Biochemist: The target is a Bacillota protein containing a peptidase G2 IMC autoproteolytic cleavage domain, and the binder is a 66-residue minibinder.

Target sequence: MDGKTIDCGYFVTLDGEKICKADESDDYVLGITSATPAVIANSGDLNWKDKYVTDEWGRVLYQDVLVPAVTSKDGRAILPERTESQPVLNPVWDHTREFIPRCKRPEWVAVGLLGKILVRDDGTCQVNRYCRPNKEGIATASRYGYRVMKRIGENQVLVFFDHMRLGHLKNR

Starting binder: SDSDERIRIERVTLPNGTIVTNQVIESKKGLKILPEIDGPLNKDTIRQVVAFLRKFGGNIELLARV

In silico complex, binder last:
């Protein structure tokens, strides 16, 4: 096993440049581990970074490519030979190499930083109240923290998480 | 099959000097963005990345190592 993992629905904090489960002693909460599709920063999908040739403005260069005719089994032309505009591949690009992006490695997990995010809870969270991580890294009812928007199940709630903001029931 | 897609590569320098390399894919289906952070992962960088990405709407996620 080349690394640890964290299942979805846990609060996490930074530990250097890595993450670990957050608990009630953490002043800084990075986010909540997620399986929900979203804009994912830092994917590490190096497959695209140098794949295409660009101009000095970052525009991908395109070239015309002659594409062969498509014929049916009986020899009738379905599509003629044609020219298509296709992006120019970097000549050093090796599309035959196996490439395993970060998102497929177990030690890399998606962390929700902003938005409506599902999180595990201990059952105490109430809609329109707040929650914070407990010692297991799941949500527990709190006077301040992340607003509980909806109860999904016995041990699951939807929260609004904003990486930089905490809500409170009341200032004091 | 994806001949109607247009791809551009943006490099954006955030206020703290962190570079985000952003692949922007435009198609009839809409806009898809694939940002990559070139720099150390710390609180300040993450805050600036979130501020940059919130203009695209929706949930914002980061791929991070355990």
């Amino acid at each position: 096993m080349d690394g640890k993992t964290i299942d979805c629905g846990y609060f996490v904090t930074l530990d250097g440049e890595k993450i670990c489960k957050a608990d009630e002693s953490d002043d800084y909460v990075l986010g909540i581990t997620s399986a929900t599709p979203a804009v994912i920063a830092n994917s590490g999908d190096l497959n695209w970074k140098d794949k295409y040739v660009t101009d000095e403005w970052g525009r991908v260069l395109y070239q015309d490519v002659l594409v062969p005719a498509v014929t049916s089994k009986d020899g009738r032309a379905i599509l003629p030979e044609r020219t298509e505009s296709q992006p120019v591949l970097n000549p050093v690009w090796d599309h035959t190499r196996e490439f395993i992006p970060r998102c497929k490695r177990p030690e890399w997990v998606a962390v929700g930083l902003l938005g409506k995010i599902l999180v595990r809870d201990d059952g105490t969270c109430q809609v329109n109240r707040y929650c914070r991580p407990n010692k297991e890294g799941i949500a527990t009812a709190s006077r301040y923290g992340y607003r509980v928007m909806k109860r999904i199940g016995e041990n699951q709630v939807l929260v609004f998480f904003d990486h930089m903001r905490l809500g409170h029931l009341k200032n004091r | 099959s994806d001949s109607d897609e247009r791809i551009r590569i943006e490099r954006v320098t955030l206020p703290n000097g962190t570079i985000v390399t952003n692949q922007v894919i435009e198609s009839k289906k809409g806009l898809k963005i694939l940002p990559e952070i070139d720099g150390p992962l710390n609180k300040d960088t993450i805050r600036q990345v979130v501020a940059f990405l919130r203009k695209f709407g929706g949930n914002i996620e980061l791929l991070a190592r355990v």

What does the site look like?

Structural biologist: The binder's fourth strand pairs backbone to backbone with the target between Val109 and Leu114, while its helix lies against target Leu14, Tyr28, Leu30, His163 and Met164. Its other strands reach toward target Trp48. All structures and binding changes here are computed, with no measurement to confirm them.

Biochemist: What happens with binder Glu36 to Ile, in the third strand, and Asn59 to Gln, in the fourth?

Structural biologist: The pair is predicted to boost binding and becomes the parent, the design that further swaps build on. Glu36 hydrogen-bonds to the backbone of target Ser43 and Gly44, and Asn59 to that of target Lys116, whereas both replacements only graze the target. The binder shifts, adding contacts from Ile60 to target Leu113 and Glu61 to target Thr36. The gain may come from this reseating.

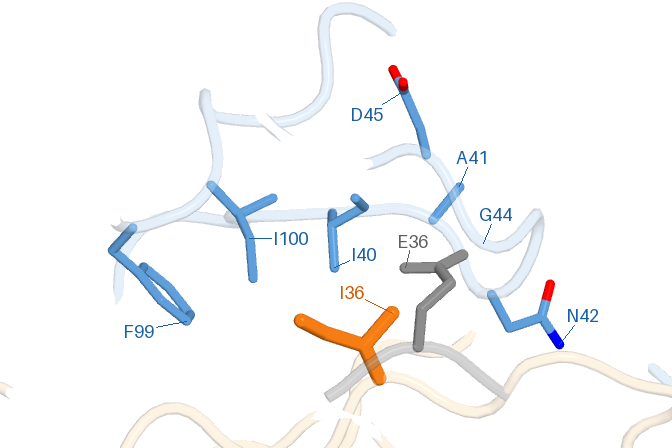
Binder Glu36 (gray) to Ile (orange), with target residues including Ile40, Ala41 and Asn42 in blue. Throughout, dashed lines are the polar contacts of just the one model drawn; a bond that most other predictions lack is treated as absent in the text.

Biochemist: And Leu41 to Asp with Arg65 to Tyr?

Structural biologist: Binding is predicted to weaken sharply, with no reliable docking arrangement. Binder loop residue Leu41 sits near target Glu17, which could repel Asp. Arg65, in the fourth strand, lies against target Glu107 and Trp108, where Tyr would lack its flexibility and positive charge. Either swap could be responsible.

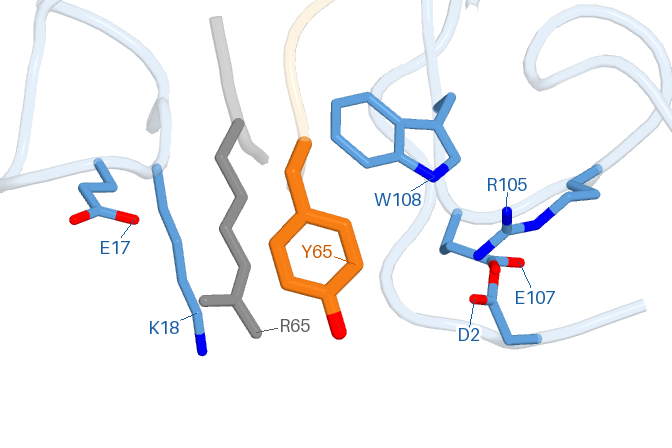
Binder Arg65 to Tyr, near target Lys18, Glu107 and Trp108.

Biochemist: What about Leu63 to Trp and Val66 to Tyr, toward the binder's C terminus?

Structural biologist: The modelled interface deteriorates. Trp63 trades Leu's contacts with target Ala38, Val39 and Ala110 for Thr36, Trp108 and Val109. Tyr66 keeps most of Val's neighbours but loses target Ile19. The rings may be too bulky to settle as the aliphatic side chains do.

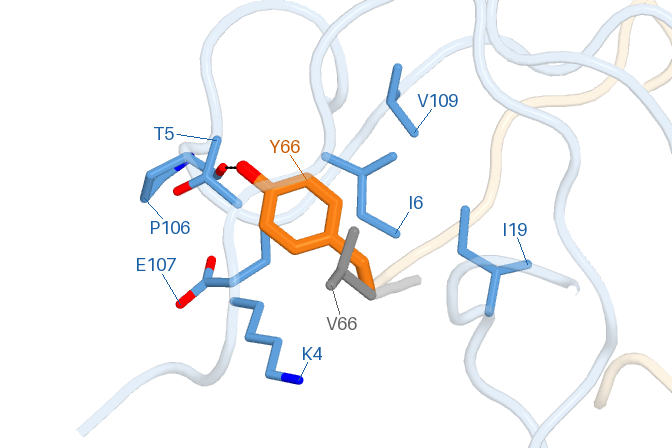
Binder Val66 to Tyr, among target Lys4, Ile6, Ile19 and Val109.

Biochemist: How do Leu62 to Arg and Ala64 to Phe fare?

Structural biologist: They are predicted to diminish binding drastically, leaving no credible complex. In the parent, these fourth-strand residues hydrogen-bond to the target backbone and pack against target Leu113 and Ile19, respectively. A charge and a large ring plausibly disrupt that hydrophobic seam.

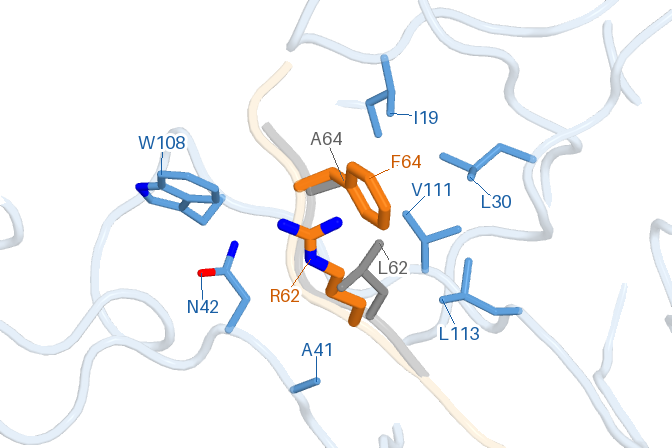
Binder Leu62 to Arg and Ala64 to Phe, near target Ile19, Val111 and Leu113.

Biochemist: Suppose Asp2 goes to Asn, with Lys43 to Glu and Ile46 to Val in the helix.

Structural biologist: Predicted binding is essentially unchanged, so the parent stays. Binder position 2 has no lasting contact either way. Glu43 rests on target Tyr28 as Lys does, suggesting that charge matters little there. The shorter Val46 loses target Leu14 but keeps Leu30 and His163.

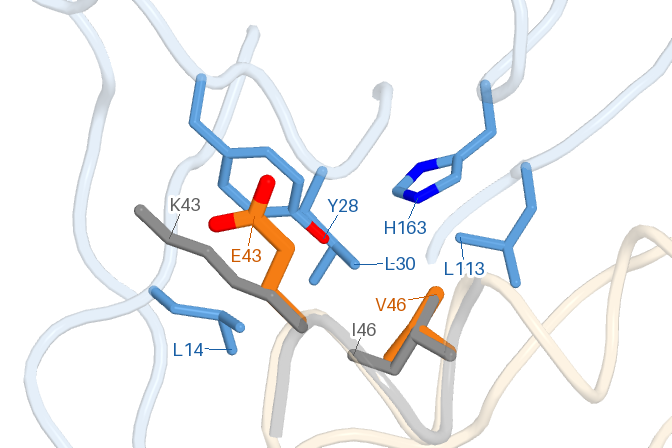
Binder Lys43 to Glu and Ile46 to Val, beside target Leu14, Tyr28, Leu30 and His163.

Biochemist: And Ile9 to Val with Gly58 to Arg?

Structural biologist: This variant is predicted to weaken binding. Neither Ile nor Val at binder position 9, in the first strand, touches the target consistently, and Arg58 merely brushes target Leu114 and Gly115. The binder moves, and Glu61 loses its hydrogen bond to target Thr36. Perhaps the loop needs glycine's flexibility, but the contacts give no clear cause.

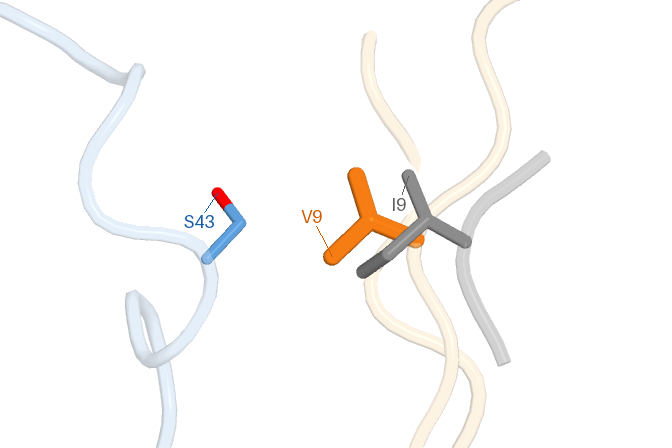
Binder Ile9 to Val near target Ser43, with the old binder overlaid on the new pose.

Biochemist: What comes of Ile60 to Met and Val66 to Ser?

Structural biologist: The modelled interface deteriorates badly. Met60 retains Ile's backbone bonds and packing with target Leu113 and Leu114. Ser66 gains hydrogen bonds to the target backbone but stops packing on target Lys4, Thr5 and Val109. Polar bonds may be poor compensation for that packing, though the more flexible Met could also contribute.

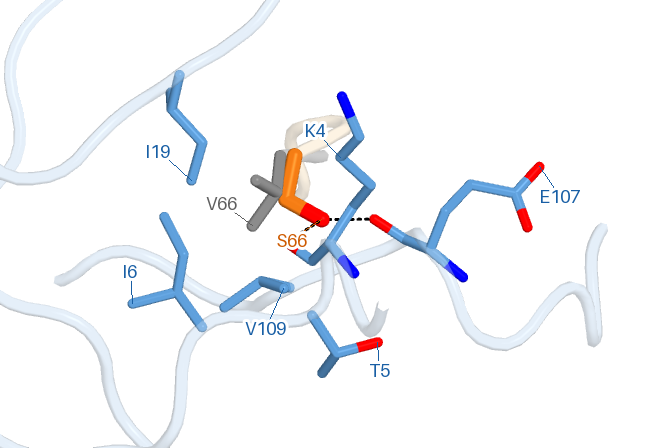
Binder Val66 to Ser, among target Lys4, Ile6, Glu107 and Val109.

Biochemist: How about Pro40 to Leu with Arg65 to Asn?

Structural biologist: A steep loss of binding is predicted, and the binder finds no convincing placement. Pro40 hardly reaches target Glu17, but may hold its own loop in shape. Asn65 is short and neutral, so it probably cannot span target Glu107 and Trp108 as Arg does.

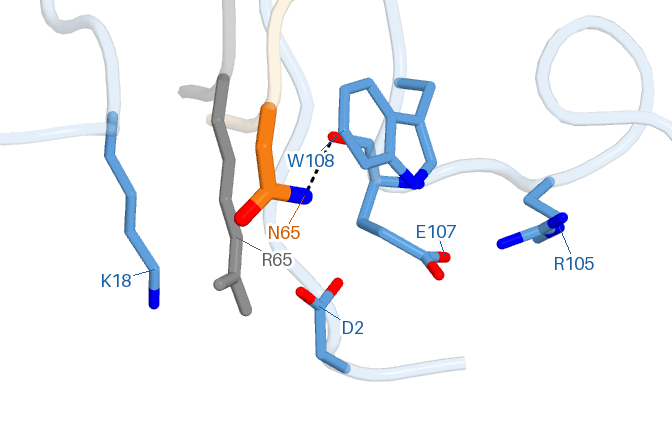
Binder Arg65 to Asn, near target Lys18, Glu107 and Trp108.

Biochemist: And Ile60 to Phe together with Leu62 to Arg?

Structural biologist: These are predicted to weaken binding severely, again without a trustworthy pose. Both parent residues pack on target Leu113. Arg62 is common to this variant and an earlier collapse, which makes a charge on that hydrophobic surface suspect, without clearing Phe60.

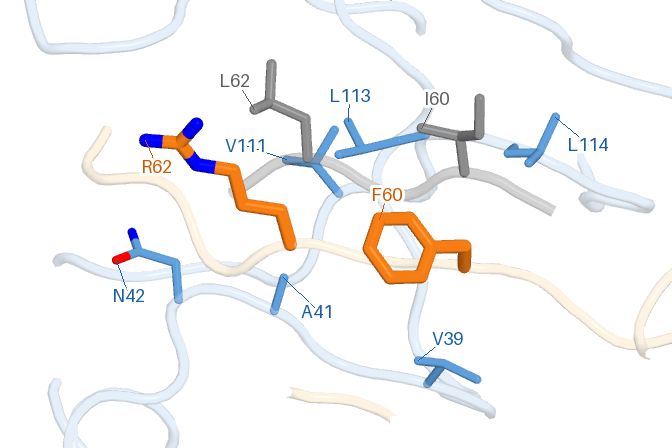
Binder Ile60 to Phe and Leu62 to Arg, near target Val111, Leu113 and Leu114.

Biochemist: What if Pro40 and Ile60 both become Ala?

Structural biologist: That is predicted to diminish binding. Binder position 40 still only skims target Glu17. Ala60 preserves the backbone bonds to target Leu113 and Leu114 but packs on neither, suggesting that strand pairing benefits from a side chain covering those leucines.

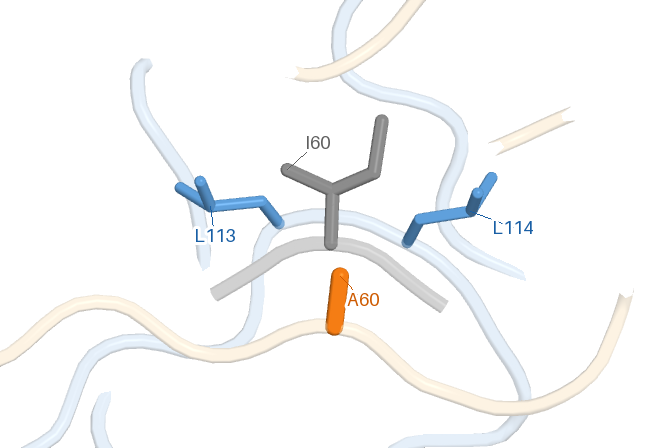
Binder Ile60 to Ala, beside target Leu113 and Leu114.

Biochemist: What do Glu5 to Val, Ile46 to Val and Leu63 to Met do?

Structural biologist: The modelled interface improves, making this the new parent. Val5, in a binder loop, finds target Trp48, where Glu has no stable partner. Met63 gives up target Ala38 and Val39, keeps Ala110 and adds Pro37, Trp108 and Val109, perhaps because its flexible chain follows the surface. Val46 loses target Leu14, which binder Leu41 now covers. Val46 also appears in the neutral variant, so the other swaps are likelier contributors.

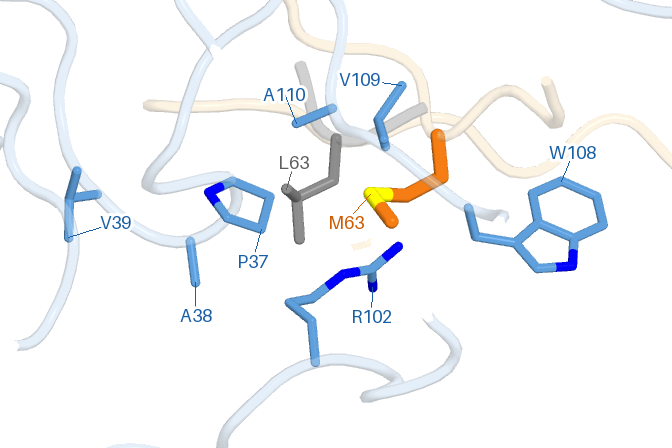
Binder Leu63 to Met, among target Pro37, Trp108, Val109 and Ala110.

Biochemist: On that parent, what about Val46 to Pro and Arg54 to His?

Structural biologist: Predicted binding falls steeply. Pro46 still touches target Leu30 and His163, and adds Leu113, but proline tends to distort a helix. Arg54, further along that helix, forms a salt bridge with target Asp162 and packs on Met164. The shorter, mostly neutral His does neither.

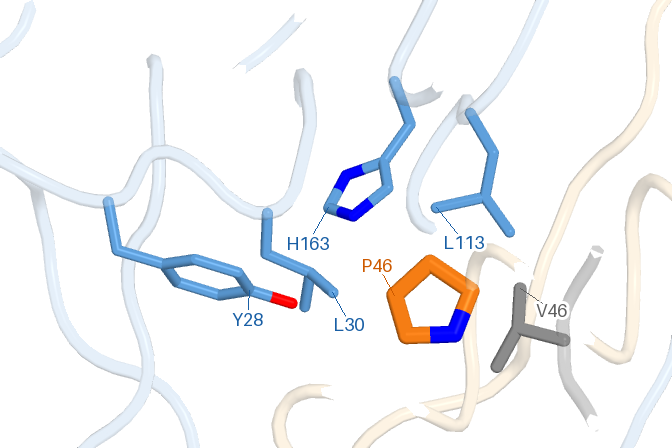
Binder Val46 to Pro near target Leu30, Leu113 and His163, with the old binder overlaid on the new pose.

Biochemist: And Gly30 to Met, Val46 to Gln and Arg65 to His?

Structural biologist: The trio is predicted to diminish binding greatly, and no dependable pose emerges. Gly30 lies in a binder loop without regular target contact. Gln46 would bring a polar amide against target Leu30, and His65 would lack Arg's reach along target Glu107 and Trp108. Each Arg65 replacement accompanies a collapse, though always alongside other swaps.

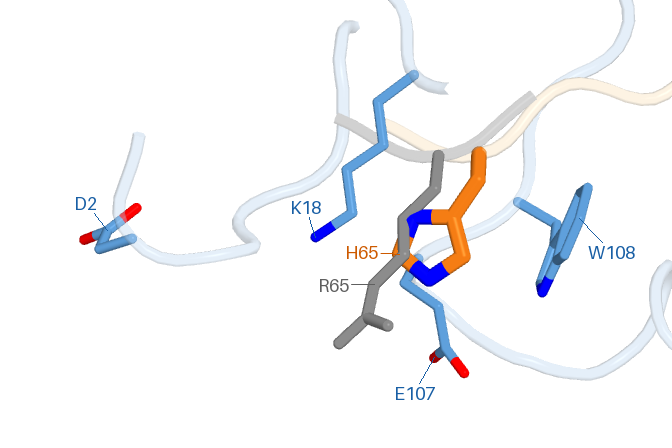
Binder Arg65 to His, near target Lys18, Glu107 and Trp108.

Biochemist: How does Ile25 to Val with Ile60 to Ser turn out?

Structural biologist: The modelled interface deteriorates markedly. Binder position 25, in the second strand, has no steady contact before or after. Ser60 keeps the backbone bonds and touches target Leu114, but no longer packs on Leu113. A small polar group probably suits these leucines poorly.

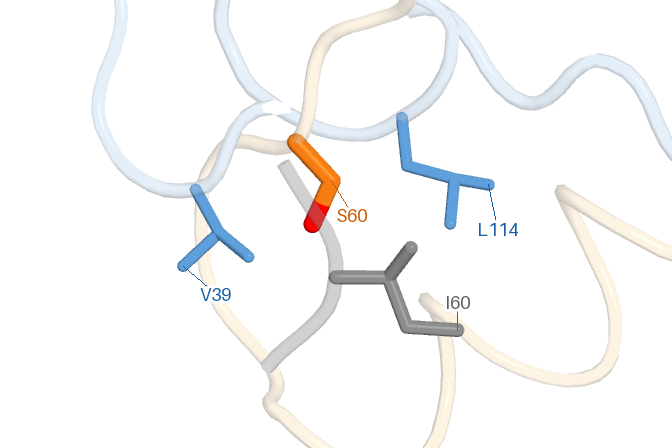
Binder Ile60 to Ser near target Val39 and Leu114, with the old binder overlaid on the new pose.

Biochemist: What about Lys32 to Leu, in the third strand, with Ala64 to Ile?

Structural biologist: This pair is predicted to strengthen binding, and it becomes the parent. Binder position 32 stays clear of the target. Ile64 keeps the backbone bond to target Val109 but loses Ala's contact with Ile19. As the binder shifts, its Ile7 meets target Leu46, Ile36 meets target Trp108, and Val46 meets target Leu113. Beta-branched Ile favors strands, so it may help indirectly by changing how this one sits.

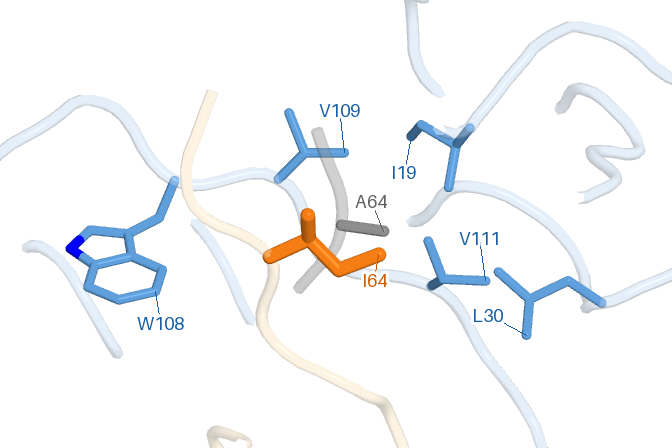
Binder Ala64 to Ile near target Ile19, Val109 and Val111, with the old binder overlaid on the new pose.

Biochemist: And Arg54 to Lys with Leu62 to Ile?

Structural biologist: Binding is predicted to weaken greatly. Lys54 keeps the salt bridge to target Asp162, while trading Met164 for Leu114. Ile62 retains Leu's backbone bond to target Val111 and its packing on Leu113. Such modest contact changes do not explain so large a loss, though exact side-chain shape may matter.

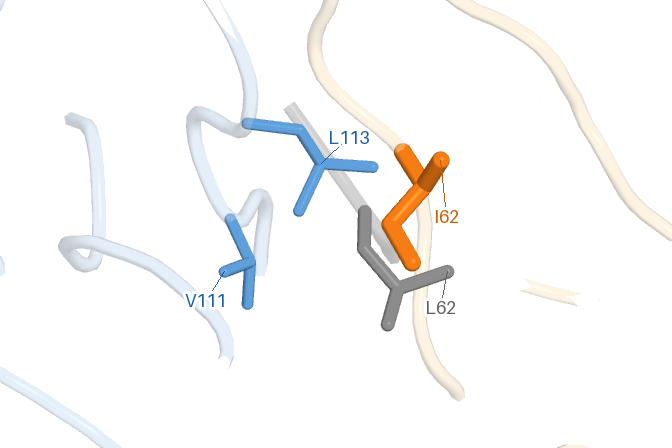
Binder Leu62 to Ile, beside target Val111 and Leu113.

Biochemist: What happens with Asp2 to Asn and Ile64 to Ala?

Structural biologist: The modelled interface deteriorates. Ala64 regains target Ile19, but the new contacts of binder Ile7, Ile36 and Val46 disappear. Since Asn2 makes no steady contact and Leu32 remains, this points to Ile64 as the source of the earlier gain.

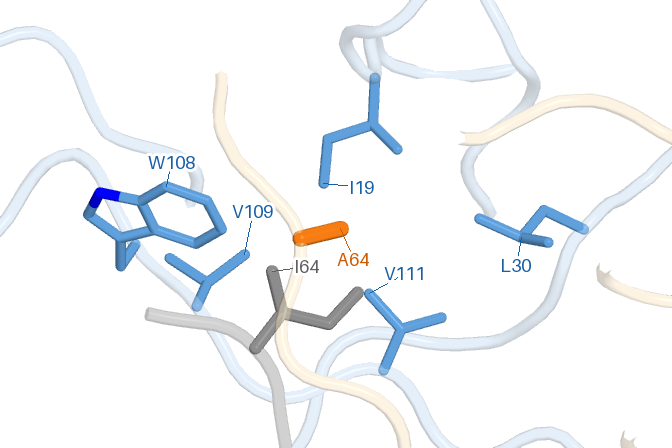
Binder Ile64 to Ala, near target Ile19, Leu30 and Val109.

Biochemist: And Asp2 to Asn, Lys43 to Glu and Ile64 to Ala together?

Structural biologist: That too is predicted to diminish binding. Asn2 remains unengaged, Glu43 keeps Lys's contact with target Tyr28, and Ala64 touches target Ile19. Binder Ile36 and Val46 again lose target Trp108 and Leu113, respectively. The first two swaps belong to the neutral variant, so losing Ile64 is the likely cause.

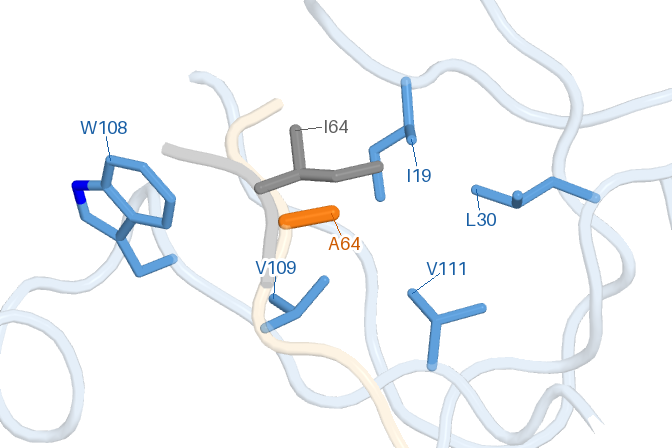
Binder Ile64 to Ala, with target Ile19, Trp108, Val109 and Val111.

Biochemist: Which design is best overall?

Structural biologist: The current parent, carrying Glu5 to Val, Lys32 to Leu, Glu36 to Ile, Ile46 to Val, Asn59 to Gln, Leu63 to Met and Ala64 to Ile. It is predicted to bind far better than the start, with a confidently modelled interface.

Final binder: SDSDVRIRIERVTLPNGTIVTNQVIESKKGLLILPIIDGPLNKDTVRQVVAFLRKFGGQIELMIRV

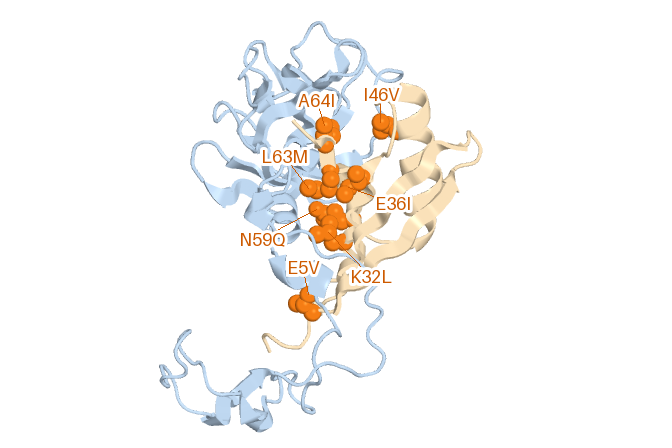
The final complex, with the target pale blue, the binder pale orange and side chains that differ from the start as orange spheres.

Biochemist: So what does this target want from a binder?

Structural biologist: The predictions favor a strand paired along target Glu107 to Leu114, with medium-sized hydrophobic side chains. Binder Ile60 and Leu62 cover target Leu113, Met63 lies on target Trp108 and Ala110, Ile64 appears to seat the strand, and Val66 packs on target Val109. Long, positive Arg65 rests against target Trp108. In the helix, they favor Val or Ile at 46 against target Leu30, and Arg54 bridging to target Asp162, while position 43 tolerates either charge.

They disfavor aromatic rings along that strand, small side chains at 60, charge at 62, Ser at 66, and Pro or Gln at 46. Even conservative swaps at 54 and 62 look risky. Because every variant combines swaps, these preferences at individual positions remain inferences.